# A nanobody against a DUF960 protein

A tyrosine ends the target chain, and side chains from all three binding loops (CDRs) of the starting nanobody gather around it. The target is a DUF960 domain-containing protein from Paenibacillaceae. Every structure and effect on binding here is a prediction model's plausible guess, and none is measured.

Target sequence: MFPKHARYVTSRANDMIGPELQVILWSLIDRDLDEGQELDYLQVFTLSIVHDSDRIYQRIRQKQEQPKRKKLHEISGIIEPVSGVTVWIIDSGDYCTMLLPDDY

Starting nanobody: EVQVVESGGGLVQPGGSLRLSCAASGFTLSDGKYDLGWYRQAPGNQHERVAIITSSGFTDYPDSVKGRFTISRDNAKNTGYLQMNSLKSEDTAVYYCAAQHIRRLGVRYWGQGTQVTVSS

The predicted pose of the binder on its target:
């Protein structure tokens, strides 16, 4: 699932999500795979910004349906944090794609 | 061959409800190979997706219909549905069902469409 050597991103998702966040989203999937977790073919990432005192964190809510799972990630030090964006990553077997919901 | 056929469109007053059906043939919804989506197009506009249900059961809606429209599927009848409540004049459009292959992005099968008209 989610082959590491056949990963694509749509032009709209690439424009919306900077390269640092793209790498992070892929790495979250790789961590789940390395831990032997069962992944659904659709991974849904909701991106928001959290202000805690004087610090800014990138919040990423990762969701799938089968098996139902939700994970919350908060990451400091992101150069260009993003809010109000939902990103999908879809496994198609031979390849996988990062896209915006409207790209589907 | 994979086909979907819409039904259930019609004329309804503002605030009314309609339920659209999407009958699938050439594949079985329960085999998990296709997602179903509902799209609409008003004259002079581009297609807008108004609902999706994935083979795994995830649903998504744009803000314009969220809370008013509900997509579902009945695997025993090999049929998808769009329940449309609190209809507004801006919901007037031709509604299309589409089956999207989960392994081949861009492989999508469209129905012929069903007209929904919201008018007093």
């Amino acid at each position: 699932m989610f082959p590491k050597h056949a990963r694509y991103v749509t032009s709209r998702a690439n424009d919306m999500i900077g390269p640092e966040l793209q790498v992070i989203l892929w790495s979250l999937i790789d961590r789940d795979l390395d831990e032997g977790q069962e992944l659904d073919y659709l991974q849904v990432f909701t991106l928001s910004i959290v202000h805690d005192s004087d610090r800014i964190y990138q919040r990423i809510r990762q969701k799938q349906e089968q098996p139902k799972r939700k994970k919350l990630h908060e990451i400091s030090g992101i150069i260009e944090p993003v809010s109000g964006v939902t990103v999908w990553i879809i496994d198609s077997g031979d390849y996988c794609t990062m896209l915006l919901p409207d790209d589907y | 061959e994979v086909q979907v056929v819409e039904s259930g469109g019609g004329l309804v007053q503002p605030g009314g409800s309609l339920r659209l059906s999407c009958a699938a043939s050439g594949f079985t919804l329960s085999d998990g190979k296709y997602d179903l989506g509902w799209y609409r197009q008003a004259p002079g506009n581009q297609h807008e997706r108004v609902a999706i249900i994935t083979s795994s059961g995830f649903t998504d809606y744009p803000d314009s219909v969220k809370g008013r429209f509900t997509i579902s599927r009945d695997n025993a009848k090999n049929t998808g549905y769009l329940q449309m409540n609190s209809l507004k004049s801006e919901d007037t459009a031709v509604y299309y069902c589409a089956a999207q292959h989960i392994r081949r992005l861009g492989v999508r099968y469209w129905g012929q469409g069903t007209q929904v008209t919201v008018s007093s």

Numbering is sequential along each chain, not by an antibody scheme. Each trial mutates the parent sequence, meaning the best binder so far.

## CDR2 and its target contacts

Problem: Binder Phe58 rests against target Leu42, Val44, Lys63, Glu65 and Trp88. What does F58M do?

Solution: It is predicted to be strongly deleterious. No reliable binding pose emerges, perhaps because flexible methionine cannot replace a flat ring on this largely nonpolar patch.

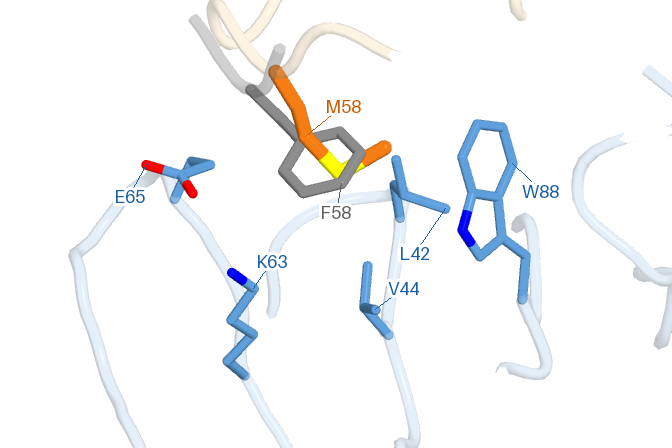
F58M, with the old side chain gray, the new one orange, and target Leu42, Val44, Lys63, Glu65 and Trp88 blue. These views use one predicted model apiece and draw its polar contacts as dashes; the discussion ignores those that don't recur across predictions.

Problem: F58I replaces the same ring, while R103K changes a CDR3 arginine that forms a salt bridge with target Asp91 and touches Ser92. How does the pair fare?

Solution: It scores below the parent sequence. The complex is uncertain. Lysine keeps the charge, which casts suspicion on the missing ring, but neither mutation is isolated.

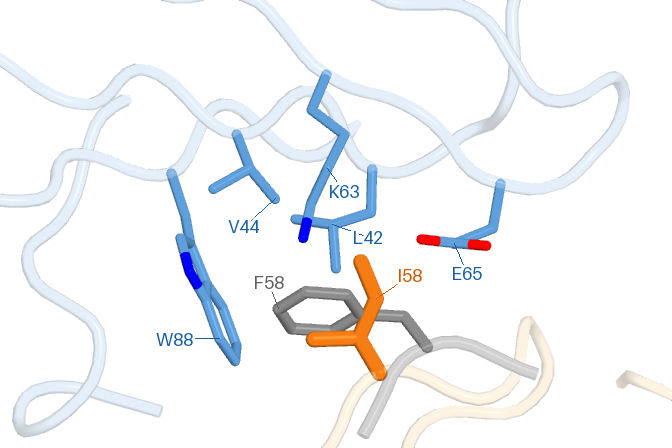
F58I beside target Leu42, Val44 and Trp88.

Problem: Binder Ser56 hydrogen-bonds to target Asp40 and lies against Gln66. What follows from S56M?

Solution: The predicted effect is negative. The binder cannot be placed with confidence, possibly because methionine adds bulk and lacks a hydroxyl for Asp40.

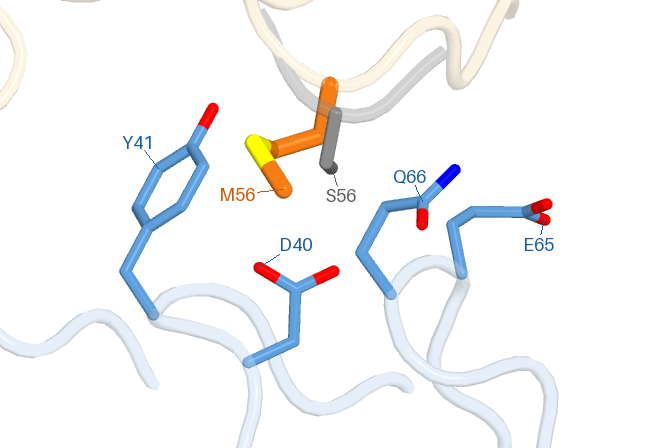
S56M near target Asp40, Tyr41, Glu65 and Gln66.

Problem: What if S56R replaces that partner of Asp40, while D60E lengthens a binder aspartate lying against target Trp88?

Solution: The calculation strongly disfavors the pair. It yields no dependable pose. Both side chains grow, so crowding may outweigh any attraction between arginine and Asp40.

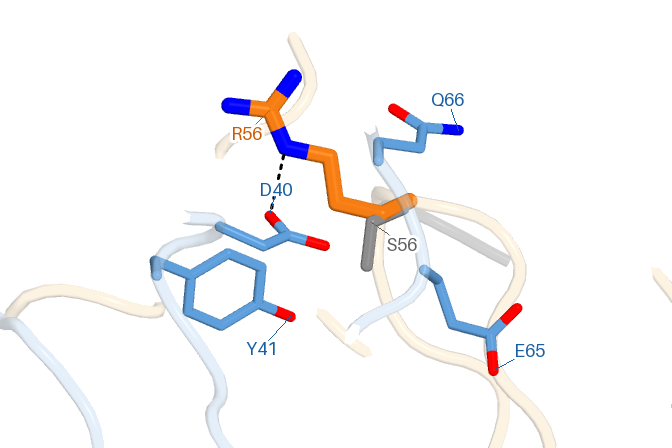
S56R near target Asp40, Glu65 and Gln66.

Problem: S56N gives target Asp40 an amide neighbor in place of serine, and R103L removes the charge paired with target Asp91. What happens?

Solution: The variant scores far below the parent sequence. Its placement is unresolved, and disturbing either polar contact could be responsible.

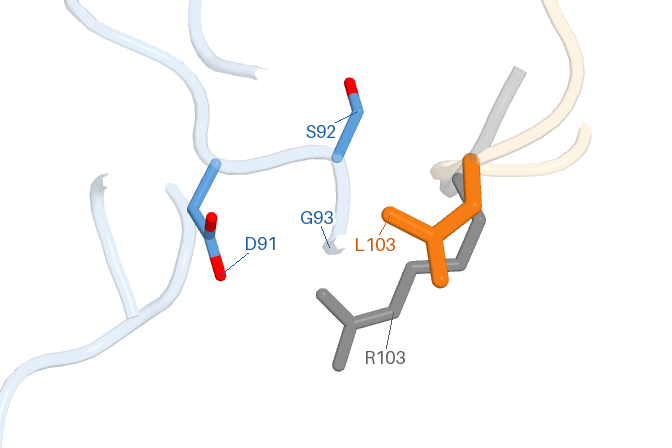
R103L, laid onto the parent's pose, near target Asp91, Ser92 and Gly93.

## The loops around the target's tyrosines

Problem: Binder Arg108, in CDR3, only grazes target Tyr104. What does R108K do?

Solution: It is predicted to be strongly beneficial and joins the parent sequence. Lysine keeps the positive charge and also only grazes Tyr104, so the contacts do not explain the gain.

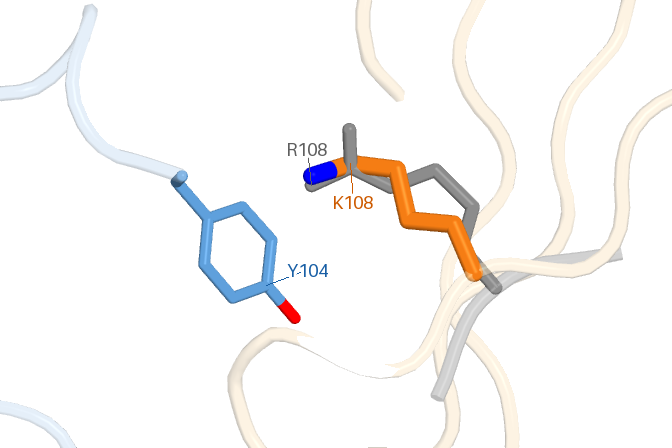
R108K beside target Tyr104.

Problem: Binder Gln100 sits against target Tyr104. How does Q100R fare?

Solution: The calculation disfavors it. Arginine still meets Tyr104, binder Tyr39 gains a hydrogen bond to that residue's backbone, and binder Arg49 gains a salt bridge with target Asp102. However, binder Leu105 stops packing against target Tyr95, suggesting that the longer, charged side chain unsettles CDR3.

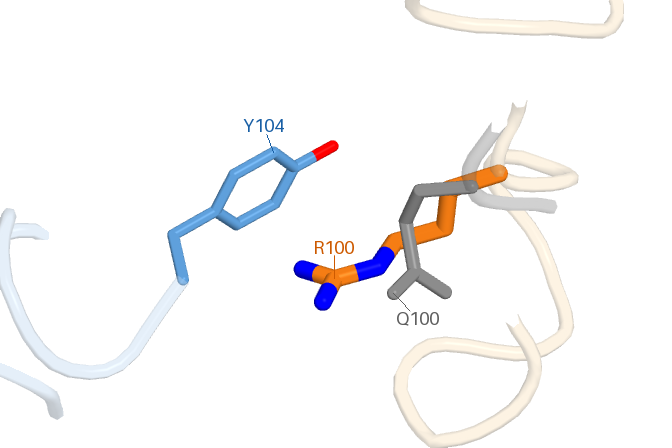
Q100R beside target Tyr104.

Problem: F58I removes the ring beside target Trp88, and R104L replaces a binder arginine that just brushes target Tyr95. What is their joint effect?

Solution: The predicted effect is strongly negative. No trustworthy pose results. This fits the earlier Phe58 replacements, although R104L may contribute.

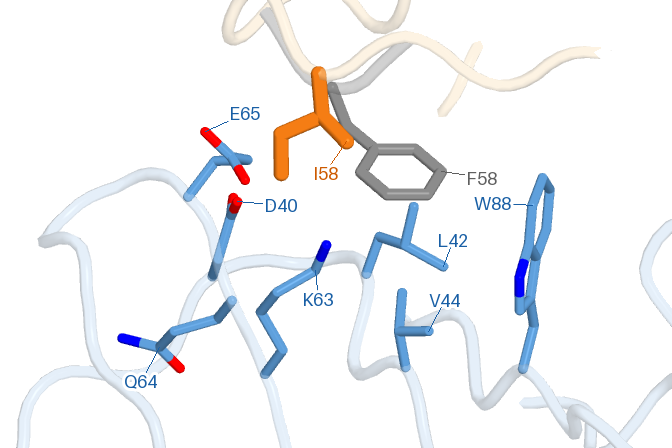
F58I, laid onto the parent's pose, near target Leu42, Val44 and Trp88.

Problem: Binder Ser55 hydrogen-bonds to target Tyr41 through both backbone and side chain. What does S55D change?

Solution: It is predicted to be neutral and is not kept. The backbone bond survives, the side-chain bond goes, and binder Tyr39 gains a bond to the backbone of target Tyr104. The hydroxyl seems dispensable, or its loss is offset.

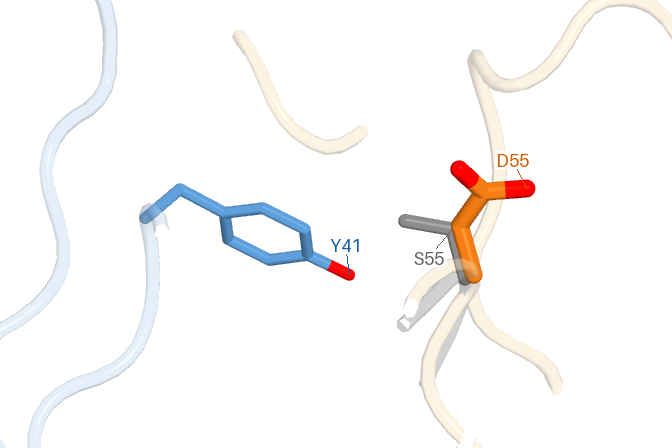
S55D beside target Tyr41.

Problem: Binder Ile52 touches target Trp88 and Tyr104. Binder Leu105 lies against target Tyr95, Thr97 and Tyr104, with a backbone hydrogen bond to Tyr95. What do I52F and L105V do together?

Solution: They score below the parent sequence. Phe52 keeps both partners, but Val105 retains only Tyr104, while binder Arg103 gains a hydrogen bond to the backbone of target Ser92. Valine may be too short to span the patch, though I52F could share the blame.

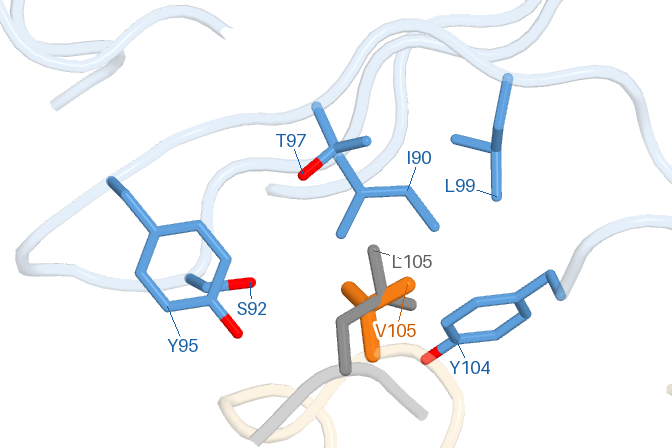
L105V near target Tyr95, Thr97 and Tyr104.

Problem: Binder Ile102 leans on target Tyr41. What comes of I102A?

Solution: It scores about level with the parent sequence, which stays. Alanine only skims target Tyr41 and Tyr104, and binder Leu105 loses its hold on target Tyr95. Binder Arg103 may compensate: it shifts its packing from target Ser92 to Tyr41 and gains backbone hydrogen bonds to Ser92 and Tyr104.

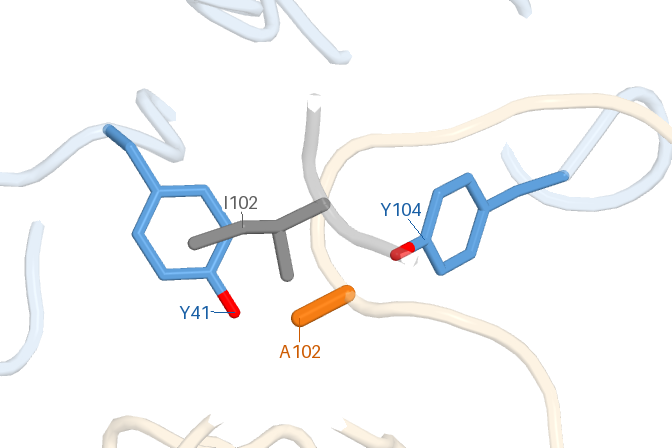
I102A beside target Tyr41 and Tyr104.

Problem: Y34W enlarges a CDR1 residue with no lasting target contact, and Q100G removes a side chain touching target Tyr104. How does this trial go?

Solution: The calculation favors the pair, and both enter the parent sequence. Neither new residue holds a target contact, and packing is lost between binder Arg103 and target Ser92, and between binder Leu105 and target Tyr95. The contacts do not explain the gain; either mutation might alter loop shape.

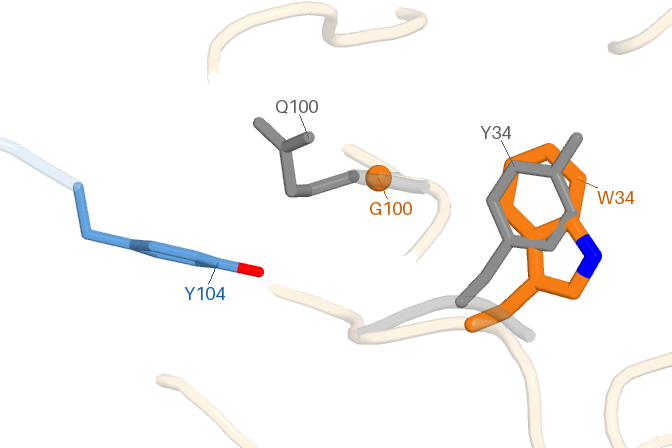
Q100G and Y34W with target Tyr104.

## The middle of CDR3

Problem: Binder His101 makes no persistent contact with the target. Does H101D matter?

Solution: It is predicted to be strongly deleterious. The pose becomes uncertain. No direct contact accounts for this, but a negative charge might distort CDR3 or repel the acidic target.

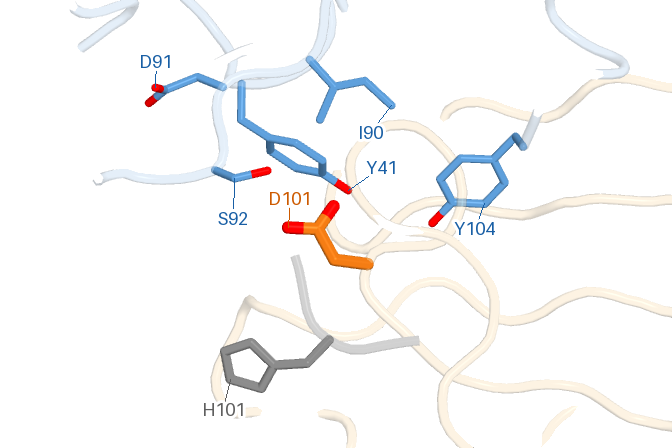
H101D, laid onto the parent's pose, with target Tyr41, Asp91 and Tyr104.

Problem: Binder Arg103 now only brushes target Ser92 and Tyr95. What does R103Y do?

Solution: It scores far below the parent sequence. Tyrosine makes just a glancing contact with Ser92. Such slight contacts explain little, so arginine's charge or flexibility may be what counts.

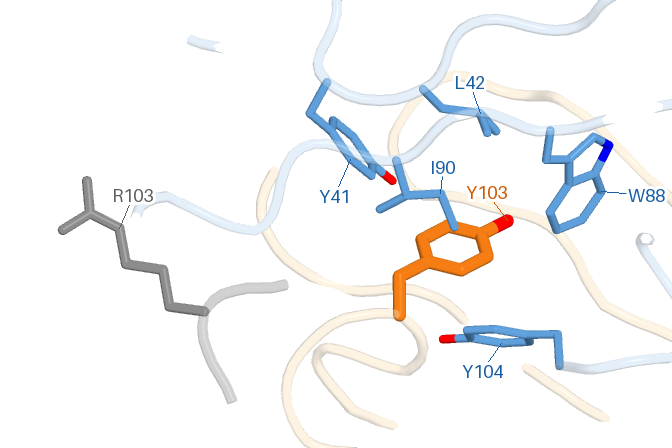
R103Y, with the old binder laid onto the new pose, and target Tyr41, Trp88, Ile90 and Tyr104.

Problem: Binder Asp60 touches target Trp88, and binder Ile102 meets target Tyr41 while making a backbone hydrogen bond to Ser92. What about D60N with I102V?

Solution: The predicted effect is strongly negative. Both packing contacts persist, but the Ser92 bond disappears. Alanine's earlier tolerance at 102 points toward Asp60's lost charge, though the parent sequence has since changed.

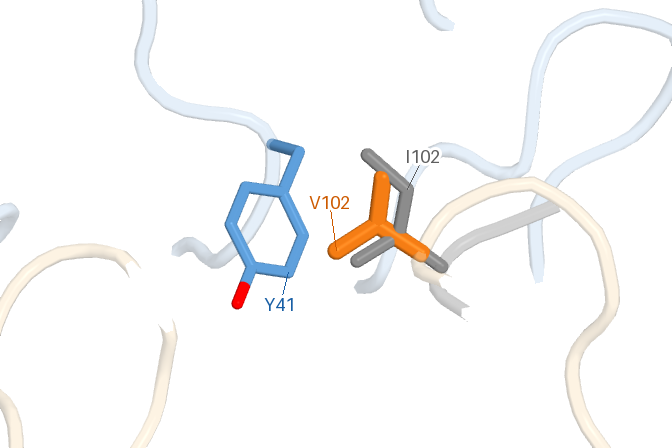
I102V beside target Tyr41.

## The surface around target Trp88

Problem: F58V and D60M replace two binder residues resting on target Trp88, the first also covering Leu42 and Val44. What results?

Solution: The calculation heavily disfavors them. No convincing complex forms. Valine probably covers too little of the patch, and methionine removes a charge that may matter.

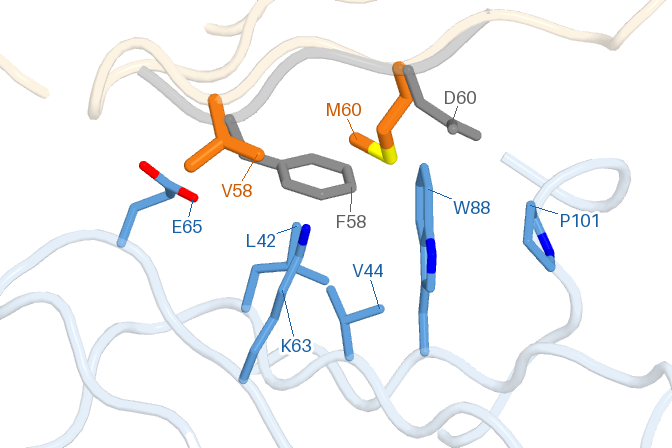
F58V and D60M, laid onto the parent's pose, near target Leu42, Val44, Trp88 and Pro101.

Problem: Binder Asp35 hydrogen-bonds to target Tyr41 and Tyr104. What if D35W accompanies F58W, which enlarges the ring against target Trp88?

Solution: This variant scores far below the parent sequence. Its pose is unreliable. Tryptophan cannot accept hydrogen bonds as aspartate does, and either large ring might crowd the interface.

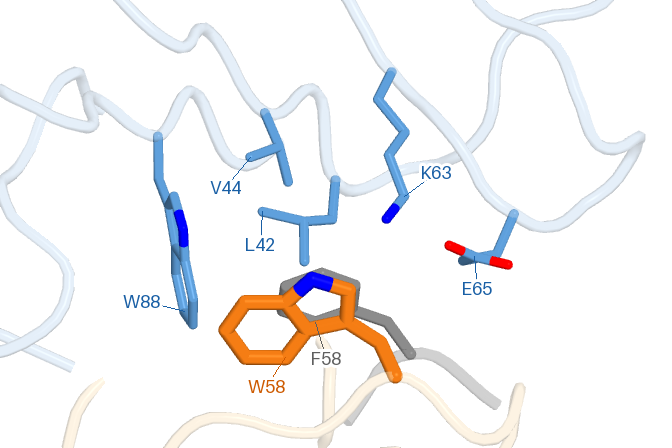
F58W beside target Leu42, Val44 and Trp88.

Problem: D60W alone replaces the binder aspartate against target Trp88 with another tryptophan. How does it fare?

Solution: It is predicted to be highly deleterious. The binder finds no clear placement. Since glutamate, asparagine and methionine also appear in disfavored pairs, this position may need both small size and negative charge.

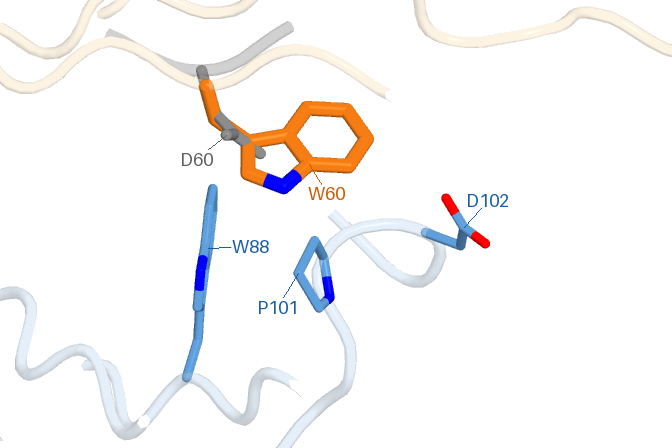
D60W near target Trp88, Pro101 and Asp102.

## The whole interface

The best design carries Y34W, Q100G and R108K. It scores far above the start, and its interface is predicted with moderate confidence.

Final nanobody: EVQVVESGGGLVQPGGSLRLSCAASGFTLSDGKWDLGWYRQAPGNQHERVAIITSSGFTDYPDSVKGRFTISRDNAKNTGYLQMNSLKSEDTAVYYCAAGHIRRLGVKYWGQGTQVTVSS

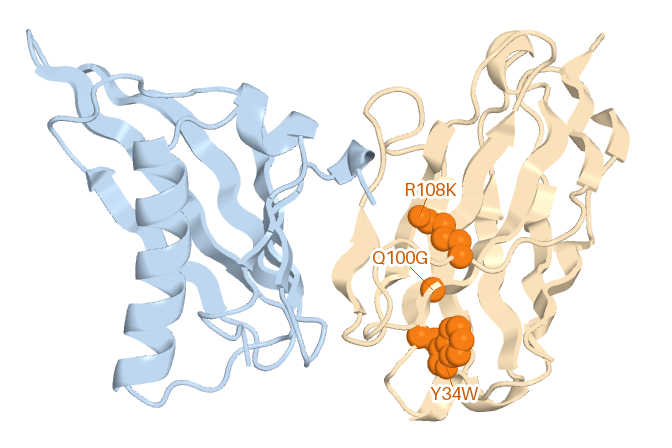
The final complex, with the target pale blue, the binder pale orange and the mutated side chains as orange spheres.

The predictions favor keeping the binder's CDR2 contacts: a phenyl ring at 58 over target Leu42, Val44 and Trp88, a small hydroxyl at 56 for target Asp40, and aspartate at 60. Around target Tyr104, they favor an acidic hydrogen-bond acceptor at binder 35 and aliphatic Ile52 and Leu105, though that evidence comes from paired mutations. Binder Tyr39 and Arg49 add modelled hydrogen bonds to that tyrosine's backbone.

The predicted gains lie at binder positions with little contact: lysine at 108, and tryptophan at 34 together with glycine at 100. Positions 55 and 102 tolerate some change. The calculations argue against losing the ring at 58, adding bulk at 56 or 60, and placing arginine at 100, aspartate at 101 or tyrosine at 103.